# Shaping a minibinder against Gp37

A tyrosine, with its broad aromatic face and polar tip, sits on a helix of the Gp37 protein. Nearby strands add tryptophans, leucine and acidic side chains, giving this part of the target both greasy and charged surfaces.

Target sequence: MTSSDALIEPRDASALERIEDTIVAALREGVSGTVKVDAFPADVMTYDFAGLDAAALVHYKGSSFRGRAGPASIDQSRRMNFAIVLLIRNLRGHRGAYHALEDIRLALQGVAFDGAGPAEIVSDALISEVEGQWRWEIVIGLDAPAIARHRRTPAAAMRPMVHTSPPTSQS

Starting design, a helical minibinder of 76 residues: MTAKEFLEIAIKMDGEELLDFLYEYLEEIKGDEDARLDLLDEAFDLYEELKEEGDEEGMRKVFNMIDNYFNFFLNQ

Computed backbone of the complex, before any changes:
């Protein structure tokens, strides 16, 4: 369980937030200045394009966790997914979408993060067109260990009673 | 074959035949950046024309073609 339900609100960025910030920074460096890059806002419907026709908005999309990292450990491996949502509001900008999507891939594919990566492109898709706004989604995947923090379980005497290794049957 | 000529033919097709025709064209143009961008331009223009005409089936076809276009080139 999180150790922090009783804790004061954290002041420092979490690991996920730091990875997200790194993705945003890498995109800002790798895509045209005609594409506004930010973390996904609380309300995308009022997002300020600041006069640009395109925006790339980054958010954490979730993780899948897999079996144990070692034979006696409850540590796991983790696949974190982040989405880059590309919004295009101007039909004259559709060539910009093509270039932006390729720029996004090139900016992120293979990038290593602190404790995670290298980034792999998981998927891309055209999601929707609503009132002239075209939405694309690129998903990147990052592998990282998921290390148990508060699991200083007494030695082997405690483990034989709980054989909870998950089966490897699901992807 | 130009992007406009391709789309004029493709919009009259359906289903698996349309997808096969699309992927053949994408393979043909994949080494030609100008042709790739021209197809993109023409597809978006066609989508807008169909939208103004209220042709929802045509819009869906072009939307799917655009989606497959990006899947093809970004998954290479």
């Amino acid at each position: 369980m999180t150790s922090s339900d009783a804790l004061i609100e954290p002041r420092d960025a979490s690991a996920l937030e730091r990875i997200e910030d790194t993705i945003v920074a890498a995109l800002r460096e790798g895509v045209s200045g005609t594409v506004k890059v930010d973390a996904f806002p609380a309300d995308v419907m009022t997002y300020d394009f600041a006069g640009l026709d395109a925006a790339a908005l980054v958010h954490y999309k979730g993780s899948s966790f897999r079996g144990r990292a070692g034979p006696a450990s409850i540590d796991q491996s983790r696949r974190m997914n982040f989405a880059i949502v590309l919004l295009i509001r101007n039909l004259r900008g559709h060539r910009g979408a093509y270039h932006a999507l390729e720029d996004i891939r090139l900016a992120l594919q293979g990038v290593a993060f602190d404790g995670a990566g290298p980034a792999e492109i998981v998927s891309d898709a055209l999601i929707s067109e609503v009132e002239g706004q075209w939405r694309w989604e690129i998903v990147i995947g990052l592998d990282a260990p998921a290390i148990a923090r508060h699991r200083r379980t007494p030695a082997a005497a405690m483990r034989p009673m709980v054989h909870t290794s998950p089966p490897t049957s699901q992807s | 074959m130009t992007a406009k000529e391709f789309l004029e033919i493709a919009i009259k097709m359906d289903g698996e035949e349309l997808l096969d025709f699309l992927y053949e064209y994408l393979e043909e143009i994949k080494g030609d950046e100008d042709a790739r961008l021209d197809l993109l331009d023409e597809a978006f223009d066609l989508y807008e024309e169909l939208k103004e005409e209220g042709d929802e089936e045509g819009m869906r076809k072009v939307f799917n073609m655009i989606d497959n276009y990006f899947n093809f080139f970004l998954n290479q």

Each step mutated the binder and compared the result with the best design so far. All structures and binding effects here are computed estimates that only experiments could confirm. The starting design had no reliably modelled position on the target.

## Step 1: K51→R and Y69→Q

K51→R and Y69→Q likely made the binder looser than the starting design. The first kept a positive charge on helix 3, and the second replaced a ring on helix 4 with an amide. Neither design docked convincingly, so contacts could not explain the drop.

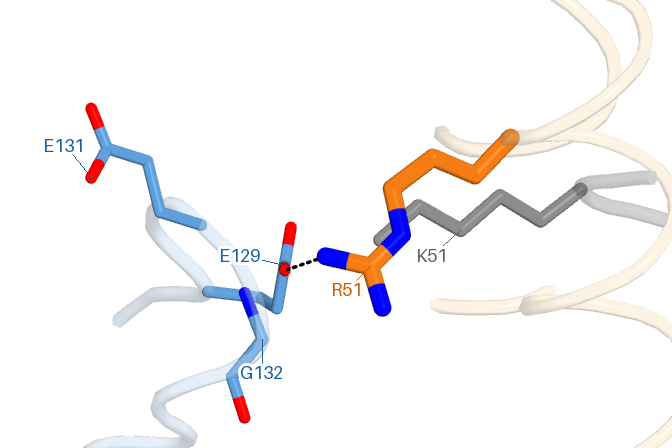
K51→R beside target E129, E131 and G132, with the old side chain gray, the new one orange and the target's residues blue. The close-ups each come from a single predicted structure, whose polar contacts are dashed; the description keeps to bonds found in a majority of the models.

## Step 2: Y47→V, F63→W and F70→H

The predicted outcome of Y47→V, F63→W and F70→H was a less stable complex. All three altered aromatic residues, shrinking one on helix 3 and making those on helix 4 bulkier or more polar. The binder's placement stayed uncertain, and the mutations were dropped.

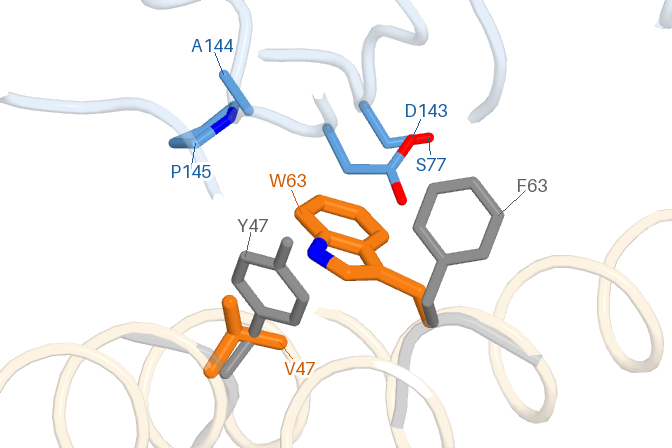
F63→W and Y47→V near target S77, D143, A144 and P145, with the old binder laid onto the new pose.

## Step 3: D45→Q and Y47→R

For D45→Q and Y47→R, the predicted call was reduced binding. Helix 3 lost an acid and traded a ring for a positive charge, but there was no dependable interface to interpret.

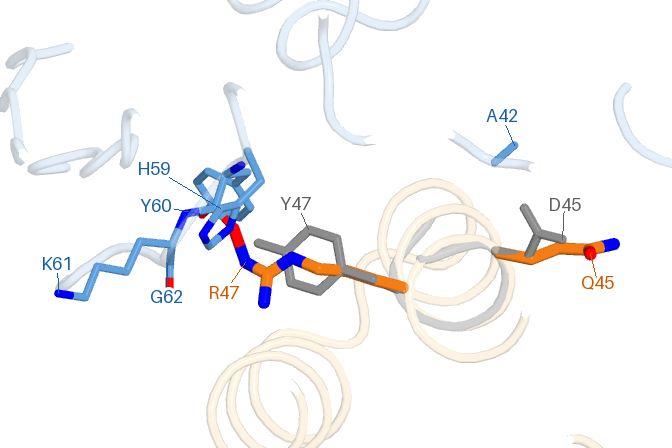
Y47→R and D45→Q near target A42 and H59 to G62, with the old binder superimposed on the new pose.

## Step 4: E33→D and L37→F

E33→D and L37→F likely left the binder about as tight as before. A shorter acid and a new aromatic ring on helix 3 did not settle it on the target, and neither was kept.

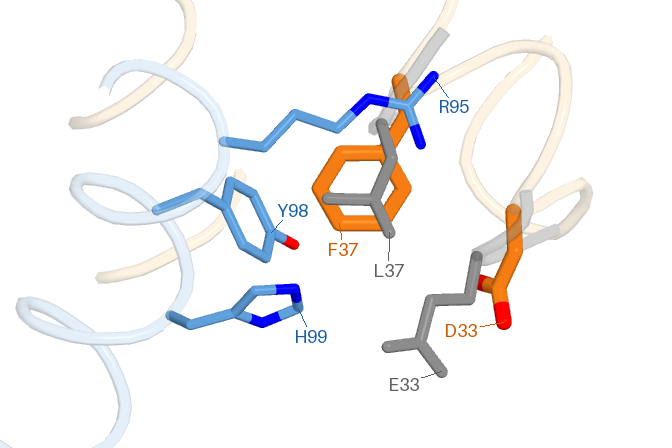
L37→F and E33→D with target R95, Y98 and H99.

## Step 5: L40→M and I66→S

L40→M and I66→S were computed to destabilize the complex. Methionine kept position 40 on helix 3 greasy, whereas serine made position 66 on helix 4 small and polar. Losing hydrophobic bulk may have hurt, though no trustworthy contacts supported this.

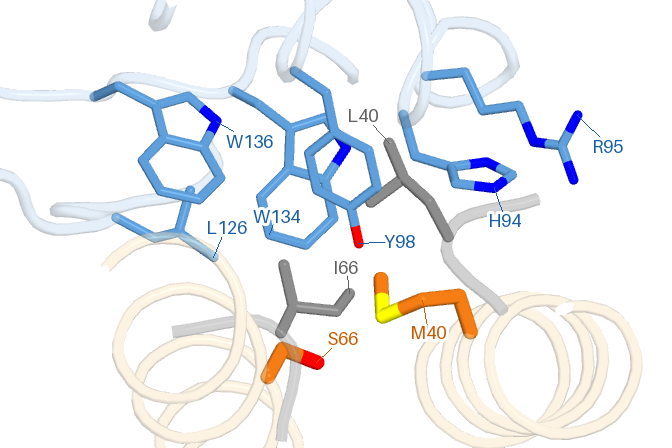
I66→S and L40→M with target H94, Y98, L126, W134 and W136.

## Step 6: F44→L, Y47→L and F63→Y

The prediction for F44→L, Y47→L and F63→Y was weaker binding. Two rings on helix 3 became leucines, and a ring on helix 4 gained a hydroxyl. Docking remained unresolved, leaving the cause unclear.

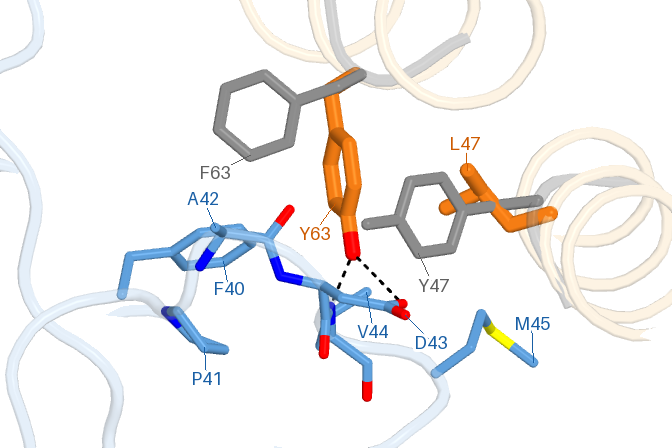
F63→Y and Y47→L near target F40 to M45, with the old binder laid onto the new pose.

## Step 7: D38→F, F44→I and F70→L

D38→F, F44→I and F70→L likely made the binder neither tighter nor looser. Helix 3 exchanged an acid for a ring, while helices 3 and 4 each lost a phenylalanine. A tie between two poorly placed designs said little about those side chains, and the starting design stayed.

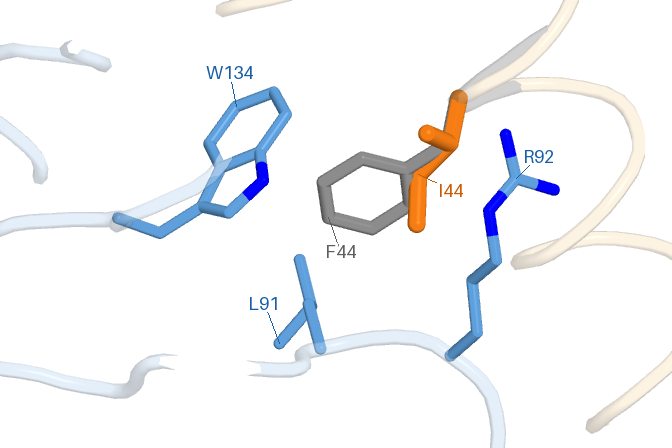
F44→I near target L91, R92 and W134, with the old binder superimposed on the new pose.

## Step 8: L40→F, Y47→Q and D67→V

The modelled outcome of L40→F, Y47→Q and D67→V was a destabilized complex. Helix 3 gained a ring in one place and lost one in another, and helix 4 lost a carboxylate. No credible binding mode emerged to show which mattered.

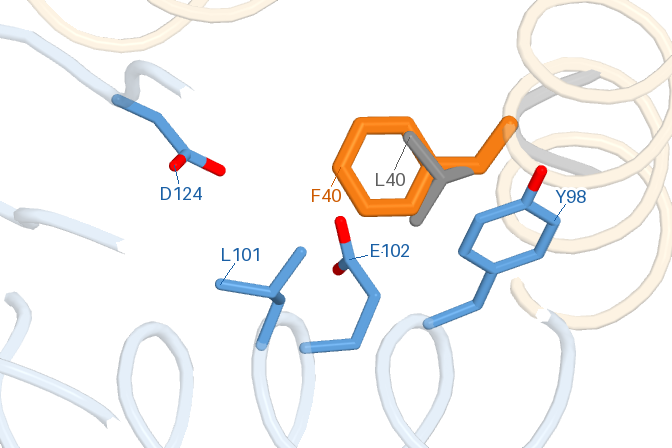
L40→F near target Y98, L101, E102 and D124, with the old binder laid onto the new pose.

## Step 9: L37→K, L40→Y and F44→H

L37→K, L40→Y and F44→H drew a prediction of reduced binding. All three made a greasy stripe along helix 3 more polar, which could raise the cost of burying it. With the placement still in doubt, that remained a guess.

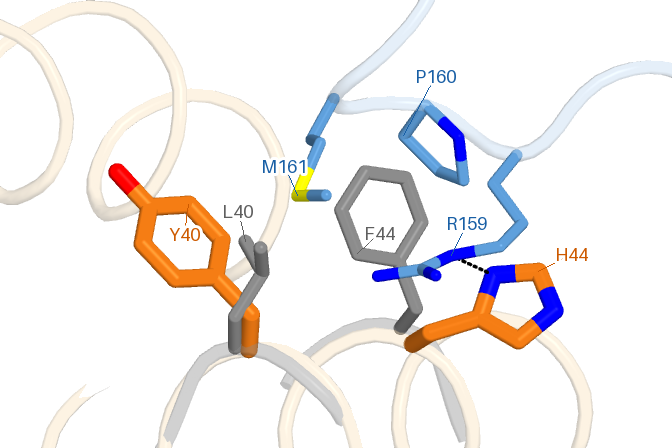
F44→H and L40→Y near target R159, P160 and M161, with the old binder superimposed on the new pose.

## Step 10: L37→F and N71→K

L37→F and N71→K likely made the binder far tighter, and both were carried forward. The model now placed it with confidence. On helix 3, F37 lay against target R95, Y98 and H99, surroundings that suit an aromatic ring. On helix 4, K71 rested against target D124 and hydrogen-bonded to its backbone, putting a positive charge near an acid.

L37→F had brought no clear gain alongside E33→D in step 4. K71 may therefore have been essential here, or D33 may have masked a benefit there.

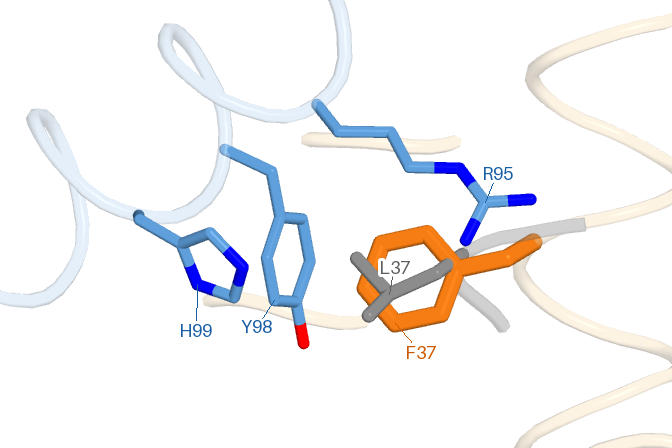
L37→F with target R95, Y98 and H99.

## Step 11: L40→V, Y47→L and E48→K

L40→V, Y47→L and E48→K were predicted to destabilize the complex severely, and were discarded. On helix 3, L40 had touched target H94, and E48 had touched target L91. Y47 had leaned on target E129 and W134 while hydrogen-bonding to E129. The variant lost its defined placement. Leucine cannot make tyrosine's hydrogen bond, a plausible cause, although the other mutations may have contributed.

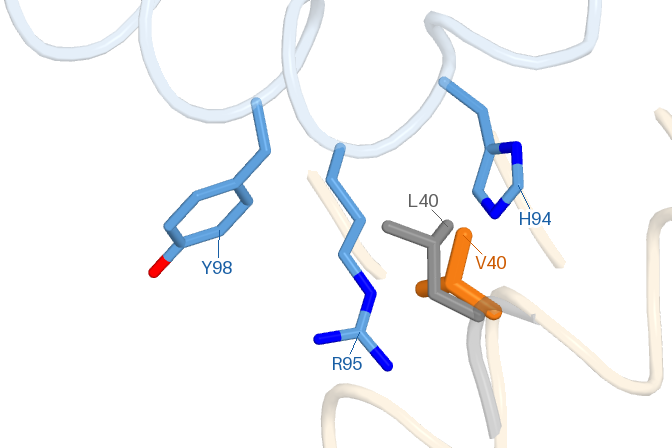
L40→V near target H94, R95 and Y98, with the variant laid onto the earlier design's pose.

## Step 12: F37→E, F73→I and L74→H

For F37→E, F73→I and L74→H, the computed call was much weaker binding. F37 had covered target R95, Y98 and H99. On helix 4, F73 had met target Y98, and L74 had met target L101 and D124. The variant no longer docked reliably, perhaps because charged and polar groups replaced hydrophobic cover around the target's helix.

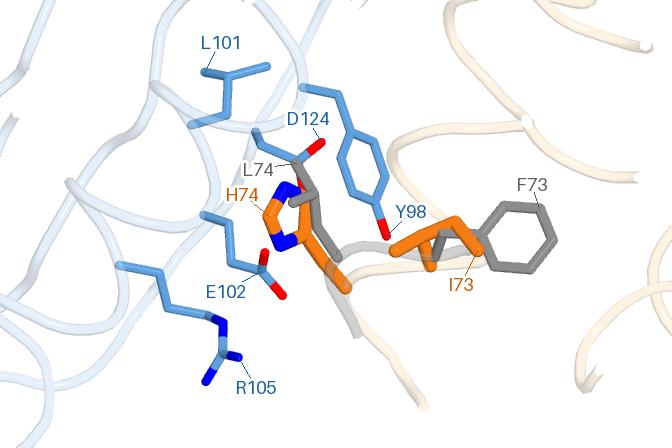
L74→H and F73→I near target Y98, L101, E102 and D124, with the variant superimposed on the earlier design's pose.

## Step 13: F37→E, L40→V and K71→M

F37→E, L40→V and K71→M likely made the binder far looser, and its position became uncertain. Glutamate removed the ring from beside target R95 and Y98, valine shortened the side chain that had reached target H94, and methionine could not donate K71's hydrogen bond to target D124. F37→E had now featured in two large losses, though never alone.

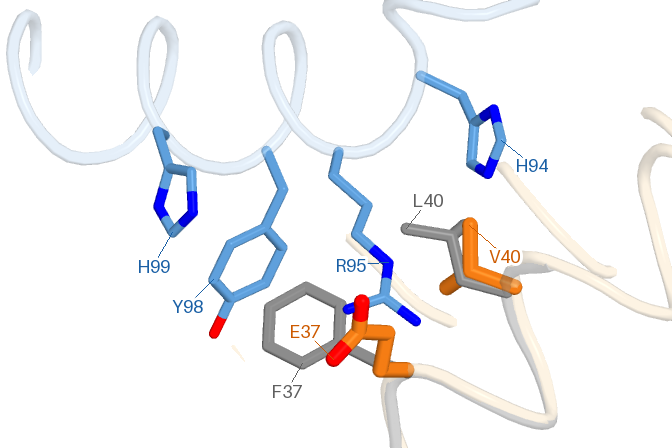
F37→E and L40→V near target H94, R95, Y98 and H99, with the variant laid onto the earlier design's pose.

## Step 14: F37→P, D67→Q and K71→R

The predicted outcome of F37→P, D67→Q and K71→R was a far less stable complex, with no dependable docking. D67 and K71 on helix 4 had hydrogen-bonded to the backbone of target L126 and D124, respectively. Such bonds depend on reach and angle, so even related side chains can miss them. Proline also removed the F37 ring and may have distorted helix 3.

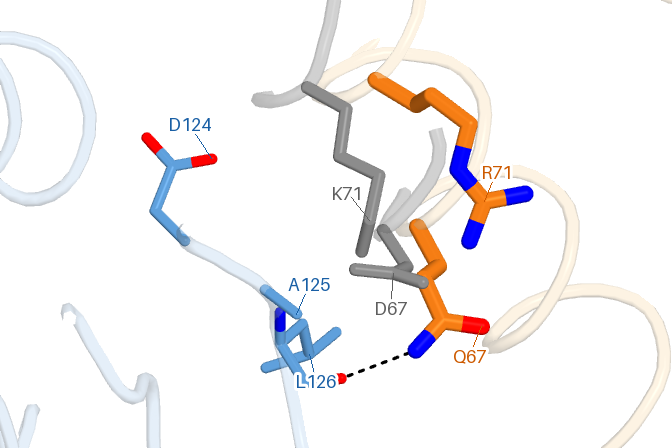
D67→Q and K71→R with target D124, A125 and L126.

## Step 15: E8→K, K51→E and F70→M

E8→K, K51→E and F70→M were predicted to reduce binding sharply, and the interface became unresolved. E8 on helix 1 had made no lasting target contact, while F70 had nestled among target A97, Y98, L101 and W136. K51 had formed a salt bridge with target E129. Reversing its charge could turn attraction into repulsion, although this trio could not isolate that effect.

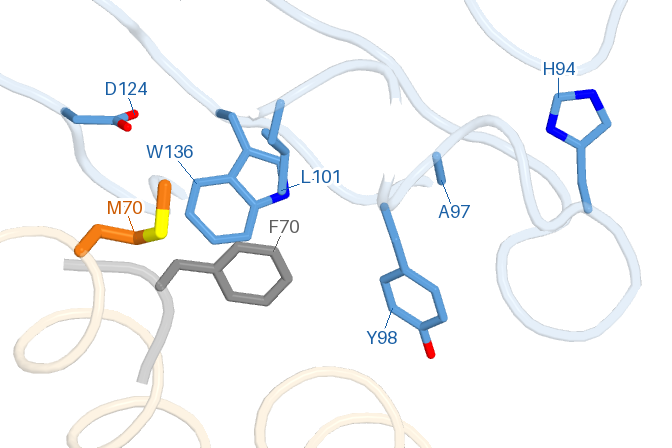
F70→M with target A97, Y98, L101 and W136.

## Step 16: Y69→F, F70→M and N75→H

Y69→F, F70→M and N75→H likely made the binder far tighter than the step 10 design, and all three helix 4 mutations were kept. Flexible M70 retained contact with target Y98, L101 and W136, but not A97. N75 had only grazed target D124, whereas H75 lay against it and made a hydrogen bond. F69 gave up the contact that Y69 had made with target Y98.

Elsewhere, binder F63, I66 and L74 gained contacts with target I127, W136 and Y98, respectively. Binder L40 left target H94, F44 left target W136, and K71 lost its backbone hydrogen bond. The gain may thus have reflected a broader reseating. Since methionine was acceptable at position 70 here, suspicion for step 15 shifted toward the charge reversals, particularly K51→E.

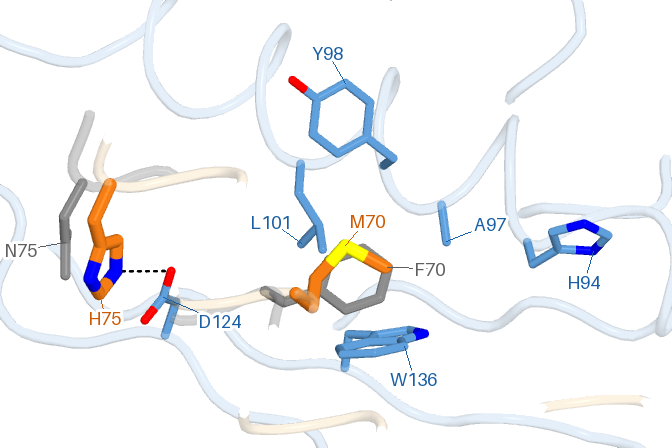
F70→M and N75→H with target Y98, L101, D124 and W136.

## Step 17: E24→D, R36→V and F73→L

E24→D, R36→V and F73→L were computed to stabilize the complex further, and were kept. Position 24 on helix 2 made no steady target contact before or after. V36 on helix 3 surrendered the hydrogen bond from R36 to target Y98, while L73 still touched that tyrosine.

The new contacts arose elsewhere. Binder D34 formed a salt bridge with target R95, and at target D124, L74 made contact and K71 regained its backbone hydrogen bond. Removing R36 may have eased repulsion with target R95, but no mutation was tested separately.

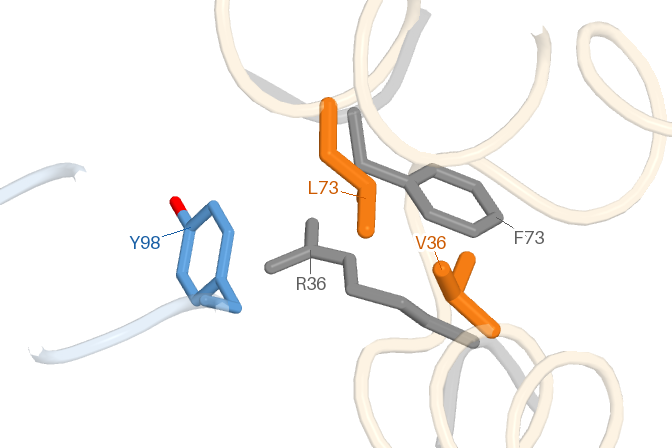
F73→L and R36→V with target Y98.

## The resulting design

The step 17 design was the best overall, with a confidently modelled interface and far stronger predicted binding than the start. It carried E24→D, R36→V, L37→F, Y69→F, F70→M, N71→K, F73→L and N75→H.

Final sequence: MTAKEFLEIAIKMDGEELLDFLYDYLEEIKGDEDAVFDLLDEAFDLYEELKEEGDEEGMRKVFNMIDNFMKFLLHQ

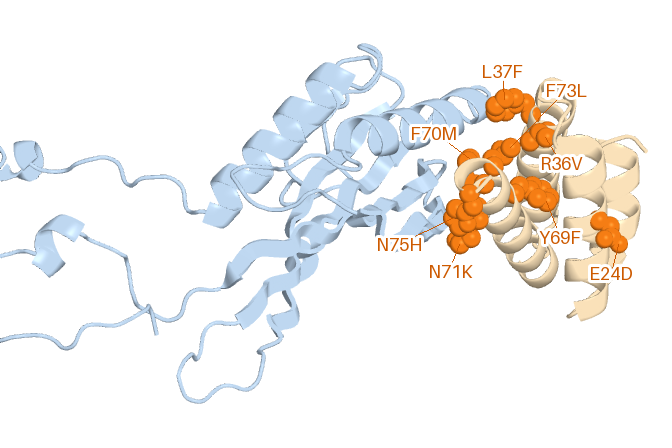
The whole final complex, with the target pale blue, the binder pale orange and side chains that differ from the start as orange spheres.

## What this target wants from a binder

The predictions favored hydrophobic cover around target Y98, supplied by an aromatic F37 on helix 3 and by M70, L73 and L74 on helix 4. Binder F44, F63 and I66 extended that cover over target W134, with F44 also reaching L91 and H94, and the other two reaching L126.

Around this core, the models favored matched polar partners. Binder D34 paired with target R95, while Y47 and K51 offered target E129 a hydroxyl and a positive charge. Along the target's strand, binder D67 and K71 bonded to the backbone of L126 and D124, and H75 bonded to D124.

The predictions argued against glutamate or proline at binder position 37, an acid at 51, a polar ring at 74, and replacing Y47, D67 or K71. Because mutations always came in groups, these remain inferences about individual positions.